Nanobody substitutions at the surface of RidA

The target is the enamine deaminase RidA from Pseudomonadota. The binding site is a set of loops that offer hydrophobic side chains and exposed backbone, with several charged residues among them.

Target sequence: MRNIMIKRVLIPDILQPVSHYCHAVEANGIIWVSGLVGMNFDGTIPESTKDQFDIAMRDLNTCIEAAGGSSKDVVKVRVFLTNIDDRAIINPKRIEYFGDHKPASTLLEISALVDPRMKVEIEAEAVITK

Starting nanobody: QVQLVESGGGLVQAGGSLRLSCAASGSISPSLYTGWYRQAPGKQRELVATIDDDGSINYADSVKGRFTISRDNAKNTVYLQMNSLKPEDTAVYYCRHIVLDYGRWYFYWGQGTQVTVSS

The two are predicted to dock like this:
């Protein structure tokens, strides 16, 4: 018998999903994390890309842990920047978070995010290891 | 400046019901998201219920089956029907709208309404 349980994760104290989605989904040890931006729960957005990325990575870790994983389990990230030159600003934070557990990665420039103050968004996929 | 106004709080005995309302004081764009939150003394703020512009609803596990969030678009008002109230539901209840205007997100909070459930 094969019963697949889908766990849908909503974190109450980070920026809430504004549309028809949740923060993360887990099924069969696979985690998909929605795109996370550098906006706090209260709607504040720091000016710098560095501080926005810190918020996005904090929320990413919260989602991964709530779904049963950890930073070592992340296998794919997608990073969306409104200015490609910000790659150099955020890369040290990626190294700090992932350490030796390097994920597959796509990083690119986009024309806009949903609020013009937003400079970075990240989404991720993970595979829970034991 | 637009403000949200909560109403319907008060003192009620355990097992009772209250209906909270959240209305804007002025004209605002339709909300993308409305959330009810609560905070008891000495505790962290807790998400209670949400409704988005597509009508998608979420509830905290602690209130599922007892609380119902709804929206009256004609009155531009969001409600929280609270049934089978327990002493642990005692808190200040806040509503929050997130609105998309001119490409930017605006956050509106109410000042809160006290709900007290006596045993």
């Amino acid at each position: 018998m094969r019963n697949i349980m889908i766990k849908r994760v909503l974190i109450p104290d980070i920026l809430q999903p504004v549309s028809h989605y949740c923060h993360a989904v887990e099924a069969n040890g696979i985690i998909w994390v929605s795109g996370l931006v550098g906006m706090n729960f209260d709607g504040t957005i720091p000016e710098s890309t560095k501080d926005q990325f810190d918020i996005a990575m904090r929320d990413l870790n919260t989602c991964i842990e709530a779904a049963g994983g950890s930073s070592k389990d992340v296998v794919k990230v997608r990073v969306f920047l409104t200015n490609i030159d910000d790659r150099a600003i955020i890369n040290p934070k990626r190294i700090e978070y992932f350490g030796d557990h390097k994920p597959a990665s796509t990083l690119l420039e986009i024309s806009a995010l949903v609020d013009p103050r937003m400079k970075v968004e990240i989404e991720a996929e993970a595979v829970i290891t034991k | 400046q637009v403000q949200l106004v909560e109403s319907g709080g008060g003192l009620v005995q355990a097992g009772g019901s209250l209906r909270l309302s959240c209305a804007a004081s002025g004209s605002i764009s339709p909300s993308l998201y409305t959330g009810w939150y609560r905070q008891a003394p000495g505790k962290q703020r807790e998400l209670v219920a949400t409704i988005d512009d597509d009508g998608s609803i979420n509830y905290a596990d602690s209130v599922k089956g007892r609380f119902t969030i709804s929206r009256d678009n004609a009155k531009n008002t969001v409600y929280l029907q609270m049934n089978s109230l327990k002493p642990e539901d005692t808190a200040v209840y806040y509503c929050r709208h997130i609105v998309l205007d001119y490409g930017r997100w605006y956050f509106y909070w109410g000042q809160g309404t006290q709900v007290t459930v006596s045993s």

Every structure and every effect on binding described here is computed, not measured. Numbering runs sequentially along each chain and follows no antibody scheme. Each trial is made from, and compared with, the best design so far, called the reference.

In the starting nanobody, CDR3 residues Trp105 and Phe107 cover a hydrophobic patch around target Leu15 and Met39. CDR1 meets target Gln16 and Val18, CDR2 reaches Leu10 and His20, and the framework rests against Pro12 and Phe41.

Trial 1 makes Ile98Gln in CDR3, and the variant is predicted to bind worse. Ile98 lies against target Val18, whereas with glutamine the nanobody cannot be placed reliably. A polar amide may suit this nonpolar neighbor poorly, but there are no dependable new contacts to examine.

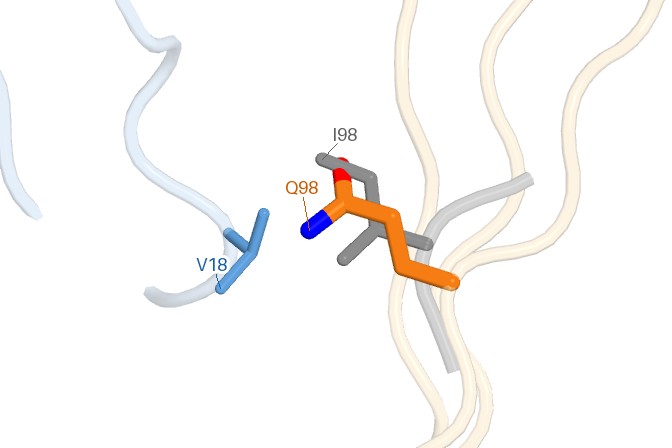
Ile98Gln beside target Val18, with the old side chain in gray, the new one in orange and the target in blue. Dashes in these pictures mark polar contacts in a single prediction; the text follows the consensus of the predictions, so the two can differ.

Trial 2, Phe107Leu in CDR3, is predicted to weaken binding. The phenyl ring spans target Leu15, Met39, Asp42 and Gly43, and the leucine variant yields no trustworthy binding arrangement. Since leucine is also hydrophobic, the ring's size or flat shape probably matters.

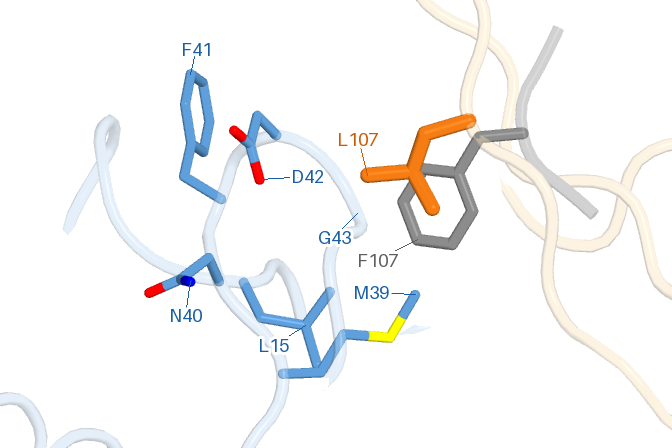
Phe107Leu with target Leu15 and the stretch from Met39 to Gly43.

Trial 3 combines Leu32Met in CDR1 with Arg96Thr in CDR3, and predicted affinity is essentially unchanged. Methionine touches target Val18 as leucine does. Threonine gives up the arginine's packing and backbone hydrogen bond with target Phe41. Elsewhere, contacts appear with target Pro12, Gln16 and Ser19, while some packing on His20 and Leu15 disappears. Gains and losses may cancel, and the starting design remains the reference.

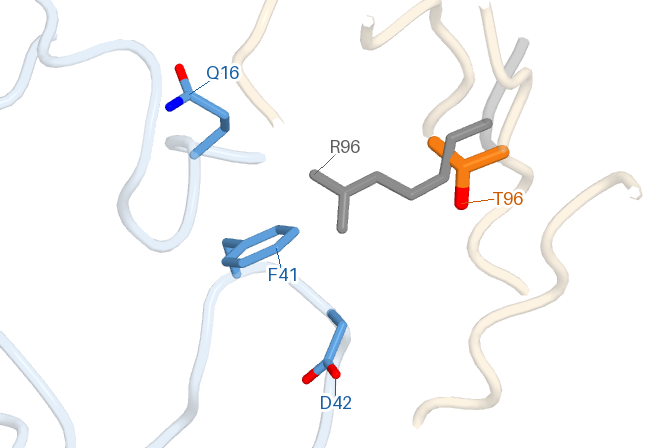
Arg96Thr near target Gln16, Phe41 and Asp42.

Trial 4 makes Arg96Leu alone, and the variant is expected to be a stronger binder. Leucine also gives up the contacts with target Phe41 and finds no lasting partner. However, framework Leu47 gains a backbone-to-backbone hydrogen bond with target Pro12 and packs against Gln16. Binder Trp105 adds a backbone hydrogen bond to target Arg117 while leaving Leu15. The benefit seems indirect, perhaps from the nanobody settling differently against the loops. Arg96Leu is carried forward.

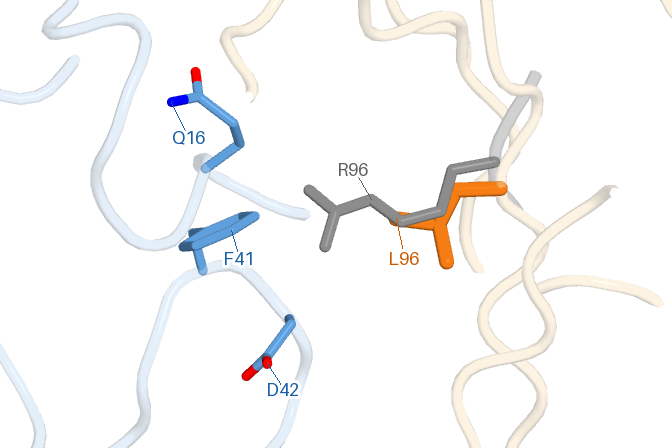
Arg96Leu near target Gln16, Phe41 and Asp42.

Trial 5 pairs Tyr33Asn in CDR1 with Tyr59Glu in CDR2, and predicted affinity increases greatly. Tyr33 lies across target Gln16, Pro17 and Val18. The smaller asparagine still touches Val18 and now hydrogen bonds to its backbone, a good use of a short amide beside an exposed loop. Position 59 only grazes target Leu10 before and after. Binder Asn58 gains a hydrogen bond to the backbone of target Tyr21, and Leu47 loses contact with target Leu10. The new bonds plausibly explain the gain, though neither substitution can be credited alone. Both enter the reference.

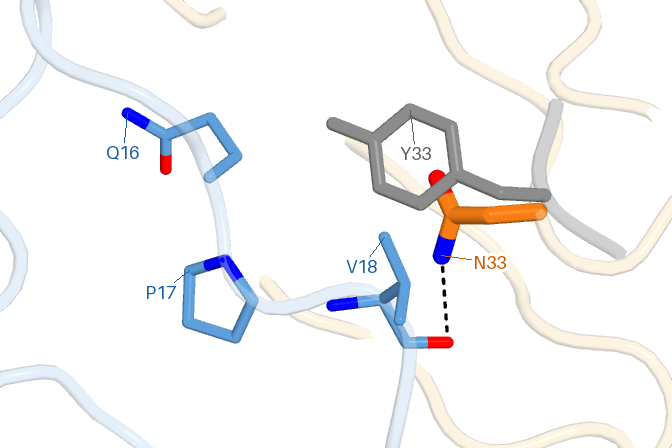
Tyr33Asn alongside target Gln16, Pro17 and Val18.

Trial 6 introduces Ser56Ala in CDR2 and Arg104Ile in CDR3, and the variant is predicted to bind much more weakly. Alanine stays against target His20 but lacks the hydroxyl that hydrogen bonds to it. Isoleucine touches target Pro116 instead of Arg117, and binder Trp105 loses target Met118. Removing a positive charge near Arg117 might seem helpful, but any relief appears outweighed. The cost cannot be divided between the substitutions, and neither is kept.

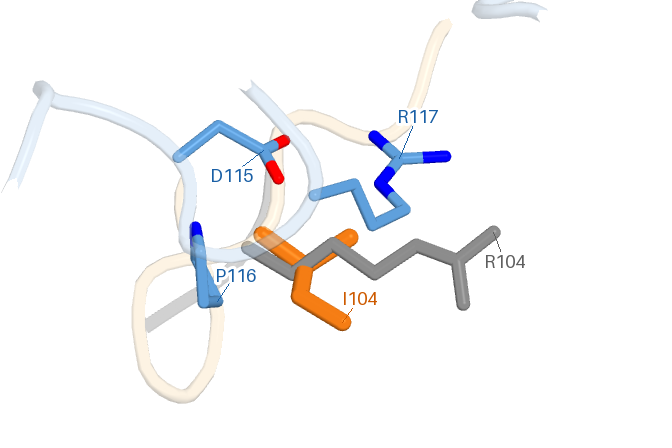
Arg104Ile facing target Asp115, Pro116 and Arg117.

In trial 7 the substitution is Phe107Val, and predicted affinity decreases sharply. Valine keeps target Asp42 and Gly43 but falls short of Leu15 and Met39. Framework contacts rearrange, and binder Asn33 loses its bond to target Val18. Together with the leucine result, this suggests that position 107 needs a large ring to cover the hydrophobic patch.

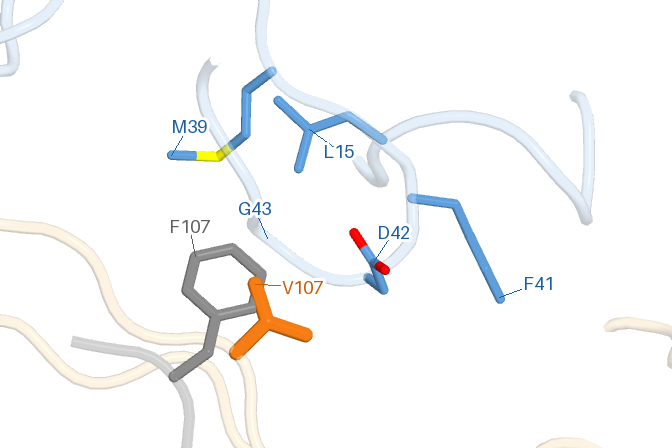
Phe107Val with target Leu15, Met39, Phe41, Asp42 and Gly43.

Trial 8 applies Ile98Gln to the current reference, and the variant is predicted to bind far worse. Either side chain only brushes target Val18, so direct contact explains little. Binder Asn33 and Asn58 lose their bonds to the backbone of target Val18 and Tyr21, and new bonds to the backbone of Pro17 and Asp42 do not compensate. Isoleucine may help position the surrounding loops, which would also fit trial 1.

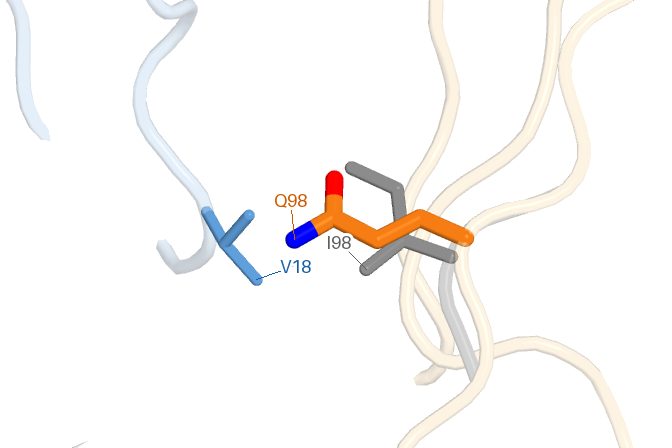
Ile98Gln next to target Val18.

Trial 9 makes Trp105Leu in CDR3, giving what is expected to be a much weaker binder. The broad indole contacts target Val18, Met39, Val114 and Met118, and of these leucine retains only Met39. The backbone hydrogen bonds to target Asp115 and Arg117 survive, which points to lost side-chain packing as the likely cost. Binder Asn33 also shifts its bond from target Val18 to Pro17.

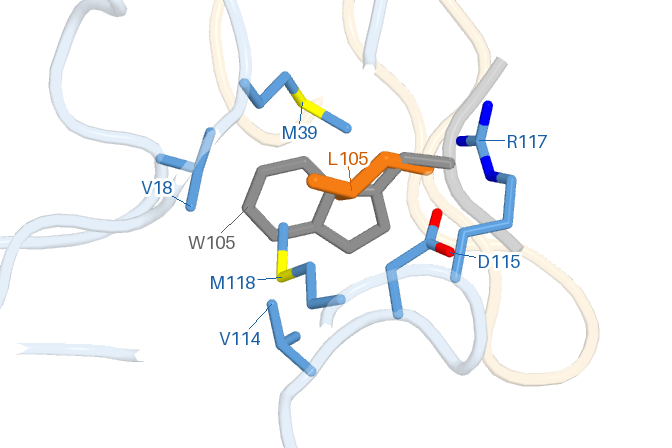
Trp105Leu among target Val18, Met39, Val114, Asp115, Arg117 and Met118.

Trial 10 combines the reversion Leu96Arg with Trp105Leu, and the pair is predicted to weaken binding greatly. Arginine makes only glancing contact with target Gln16. Leu105 keeps the backbone bonds and lies against target Met39 and Asp115, but misses Val18, Val114 and Met118. Binder Asn33 again loses its bond to Val18. Restoring arginine does not make up for the missing indole.

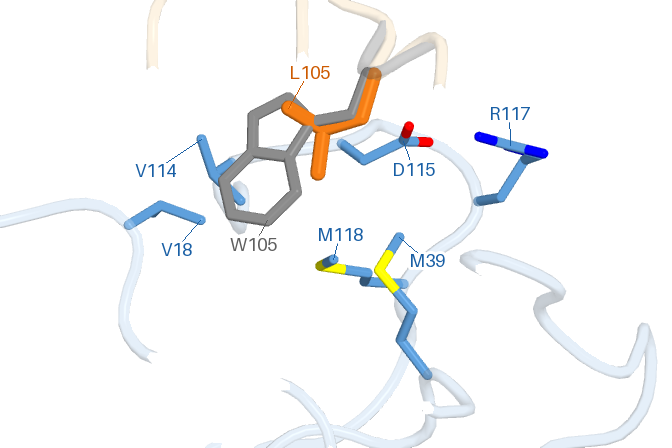
Trp105Leu in the paired variant, with target Val18, Met39, Val114, Asp115, Arg117 and Met118.

Trial 11 tests Leu96Arg by itself, and predicted affinity decreases. Neither residue holds a persistent contact with the target, so the contacts do not explain the difference. The result agrees with trial 4, and Leu96 stays.

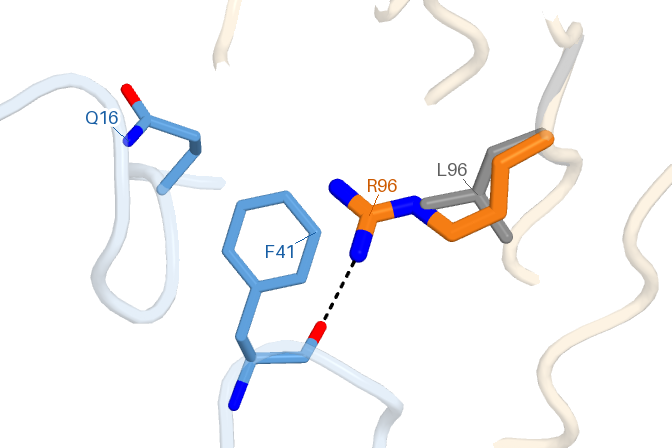
Leu96Arg near target Gln16 and Phe41.

Trial 12 makes Asp52Ile in CDR2, and the variant is predicted to bind more weakly. Aspartate touches target Ser19, while isoleucine also reaches Val18 and His20. Yet binder Asn33 moves its bond from target Val18 to Pro17, Asn58 loses its bond to target Tyr21, and framework Tyr37 leaves target Phe41. The branched side chain seems to add local packing at the expense of better interactions nearby.

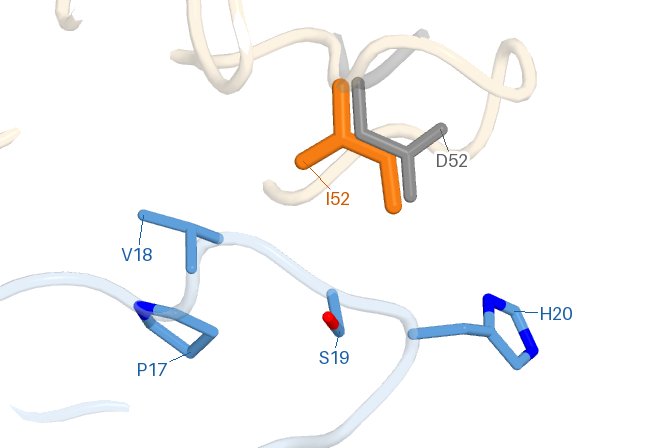
Asp52Ile beside target Pro17, Val18, Ser19 and His20.

Trial 13 joins Asn58Ile in CDR2 with Arg104Gln, and the variant is predicted to bind worse. Isoleucine keeps target Leu10 and adds Pro17, but its side chain cannot hydrogen bond to the Tyr21 backbone. Glutamine rests against target Pro116 and Arg117 without the charge repulsion. The lost bond is a plausible cause, although the pairing leaves that unproven.

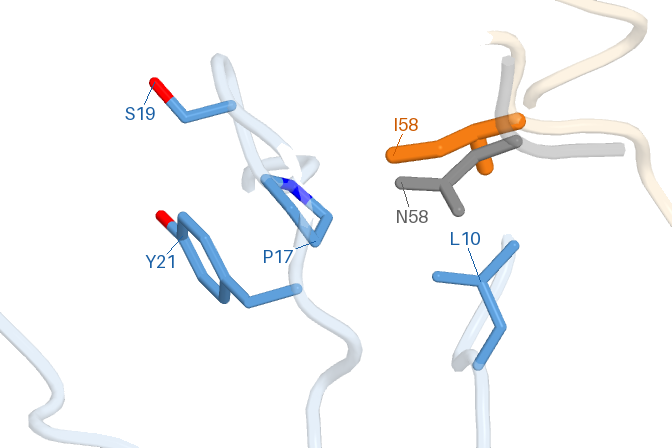
Asn58Ile with target Leu10, Pro17, Ser19 and Tyr21.

Trial 14 puts Asn58Leu and Arg104Lys at the same positions, and predicted affinity decreases steeply. Leucine likewise trades the bond to target Tyr21 for contact with Pro17. Lysine keeps the positive charge and touches target Pro116 instead of Arg117. Both here and in trial 6, a large decline accompanies lost packing on Arg117, but each variant carries a second substitution.

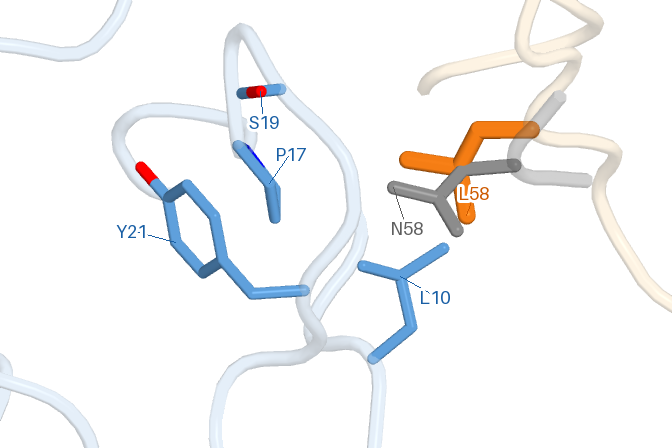
Asn58Leu with target Leu10, Pro17, Ser19 and Tyr21.

Trial 15, Asn33Trp in CDR1, is predicted to weaken binding severely. Tryptophan lies against target Gln16 and Val18 without the asparagine's backbone hydrogen bond. In the framework, Tyr37 loses target Gln16, Glu46 loses target Pro12, and Leu47 loses its backbone bond to that proline. A bulky ring here may disturb how the whole face sits.

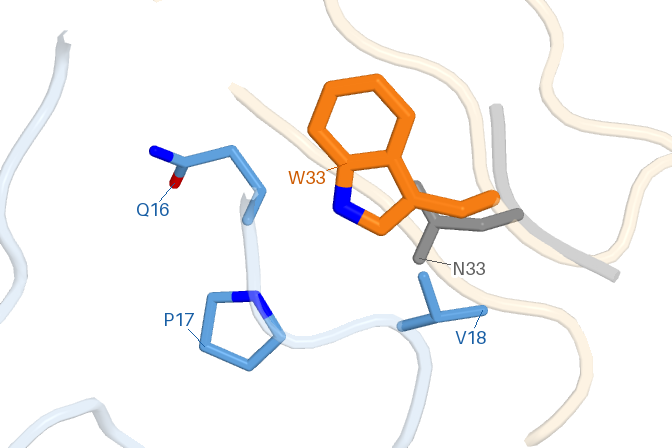
Asn33Trp alongside target Gln16, Pro17 and Val18.

The best design overall is the reference from trial 5, carrying Tyr33Asn, Tyr59Glu and Arg96Leu. It is predicted to bind far more tightly than the starting nanobody, and its interface is modelled with confidence.

Final nanobody: QVQLVESGGGLVQAGGSLRLSCAASGSISPSLNTGWYRQAPGKQRELVATIDDDGSINEADSVKGRFTISRDNAKNTVYLQMNSLKPEDTAVYYCLHIVLDYGRWYFYWGQGTQVTVSS

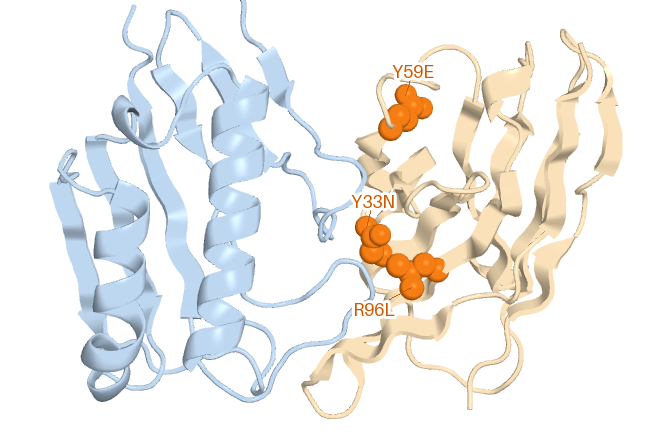
The final complex, with the target in pale blue, the binder in pale orange and the side chains changed by Tyr33Asn, Tyr59Glu and Arg96Leu as orange spheres.

Against this target, the predictions favor large aromatic side chains in CDR3: Trp105 over target Val18, Met39, Val114 and Met118, and Phe107 over Leu15 and Met39. They also favor isoleucine over glutamine at binder position 98 and leucine over arginine at 96, although these residues make little or no direct contact. The framework contributes too, with Tyr37, Arg45 and Trp109 around target Phe41, and Glu46 and Leu47 at target Pro12.

Along the target loop from Val18 to Tyr21, the predictions favor short polar side chains. Binder Asn33 and Asn58 bond to its backbone, Ser56 bonds to His20, and Asp52 sits against Ser19, though the evidence for positions 56 and 58 comes from paired substitutions. No variant that replaces binder Arg104 improves predicted binding, despite the like charge on target Arg117. The changes to avoid, on these predictions, are shrinking the CDR3 aromatics, placing a bulky ring at position 33, and trading the loop's hydrogen bonds for extra hydrophobic contact.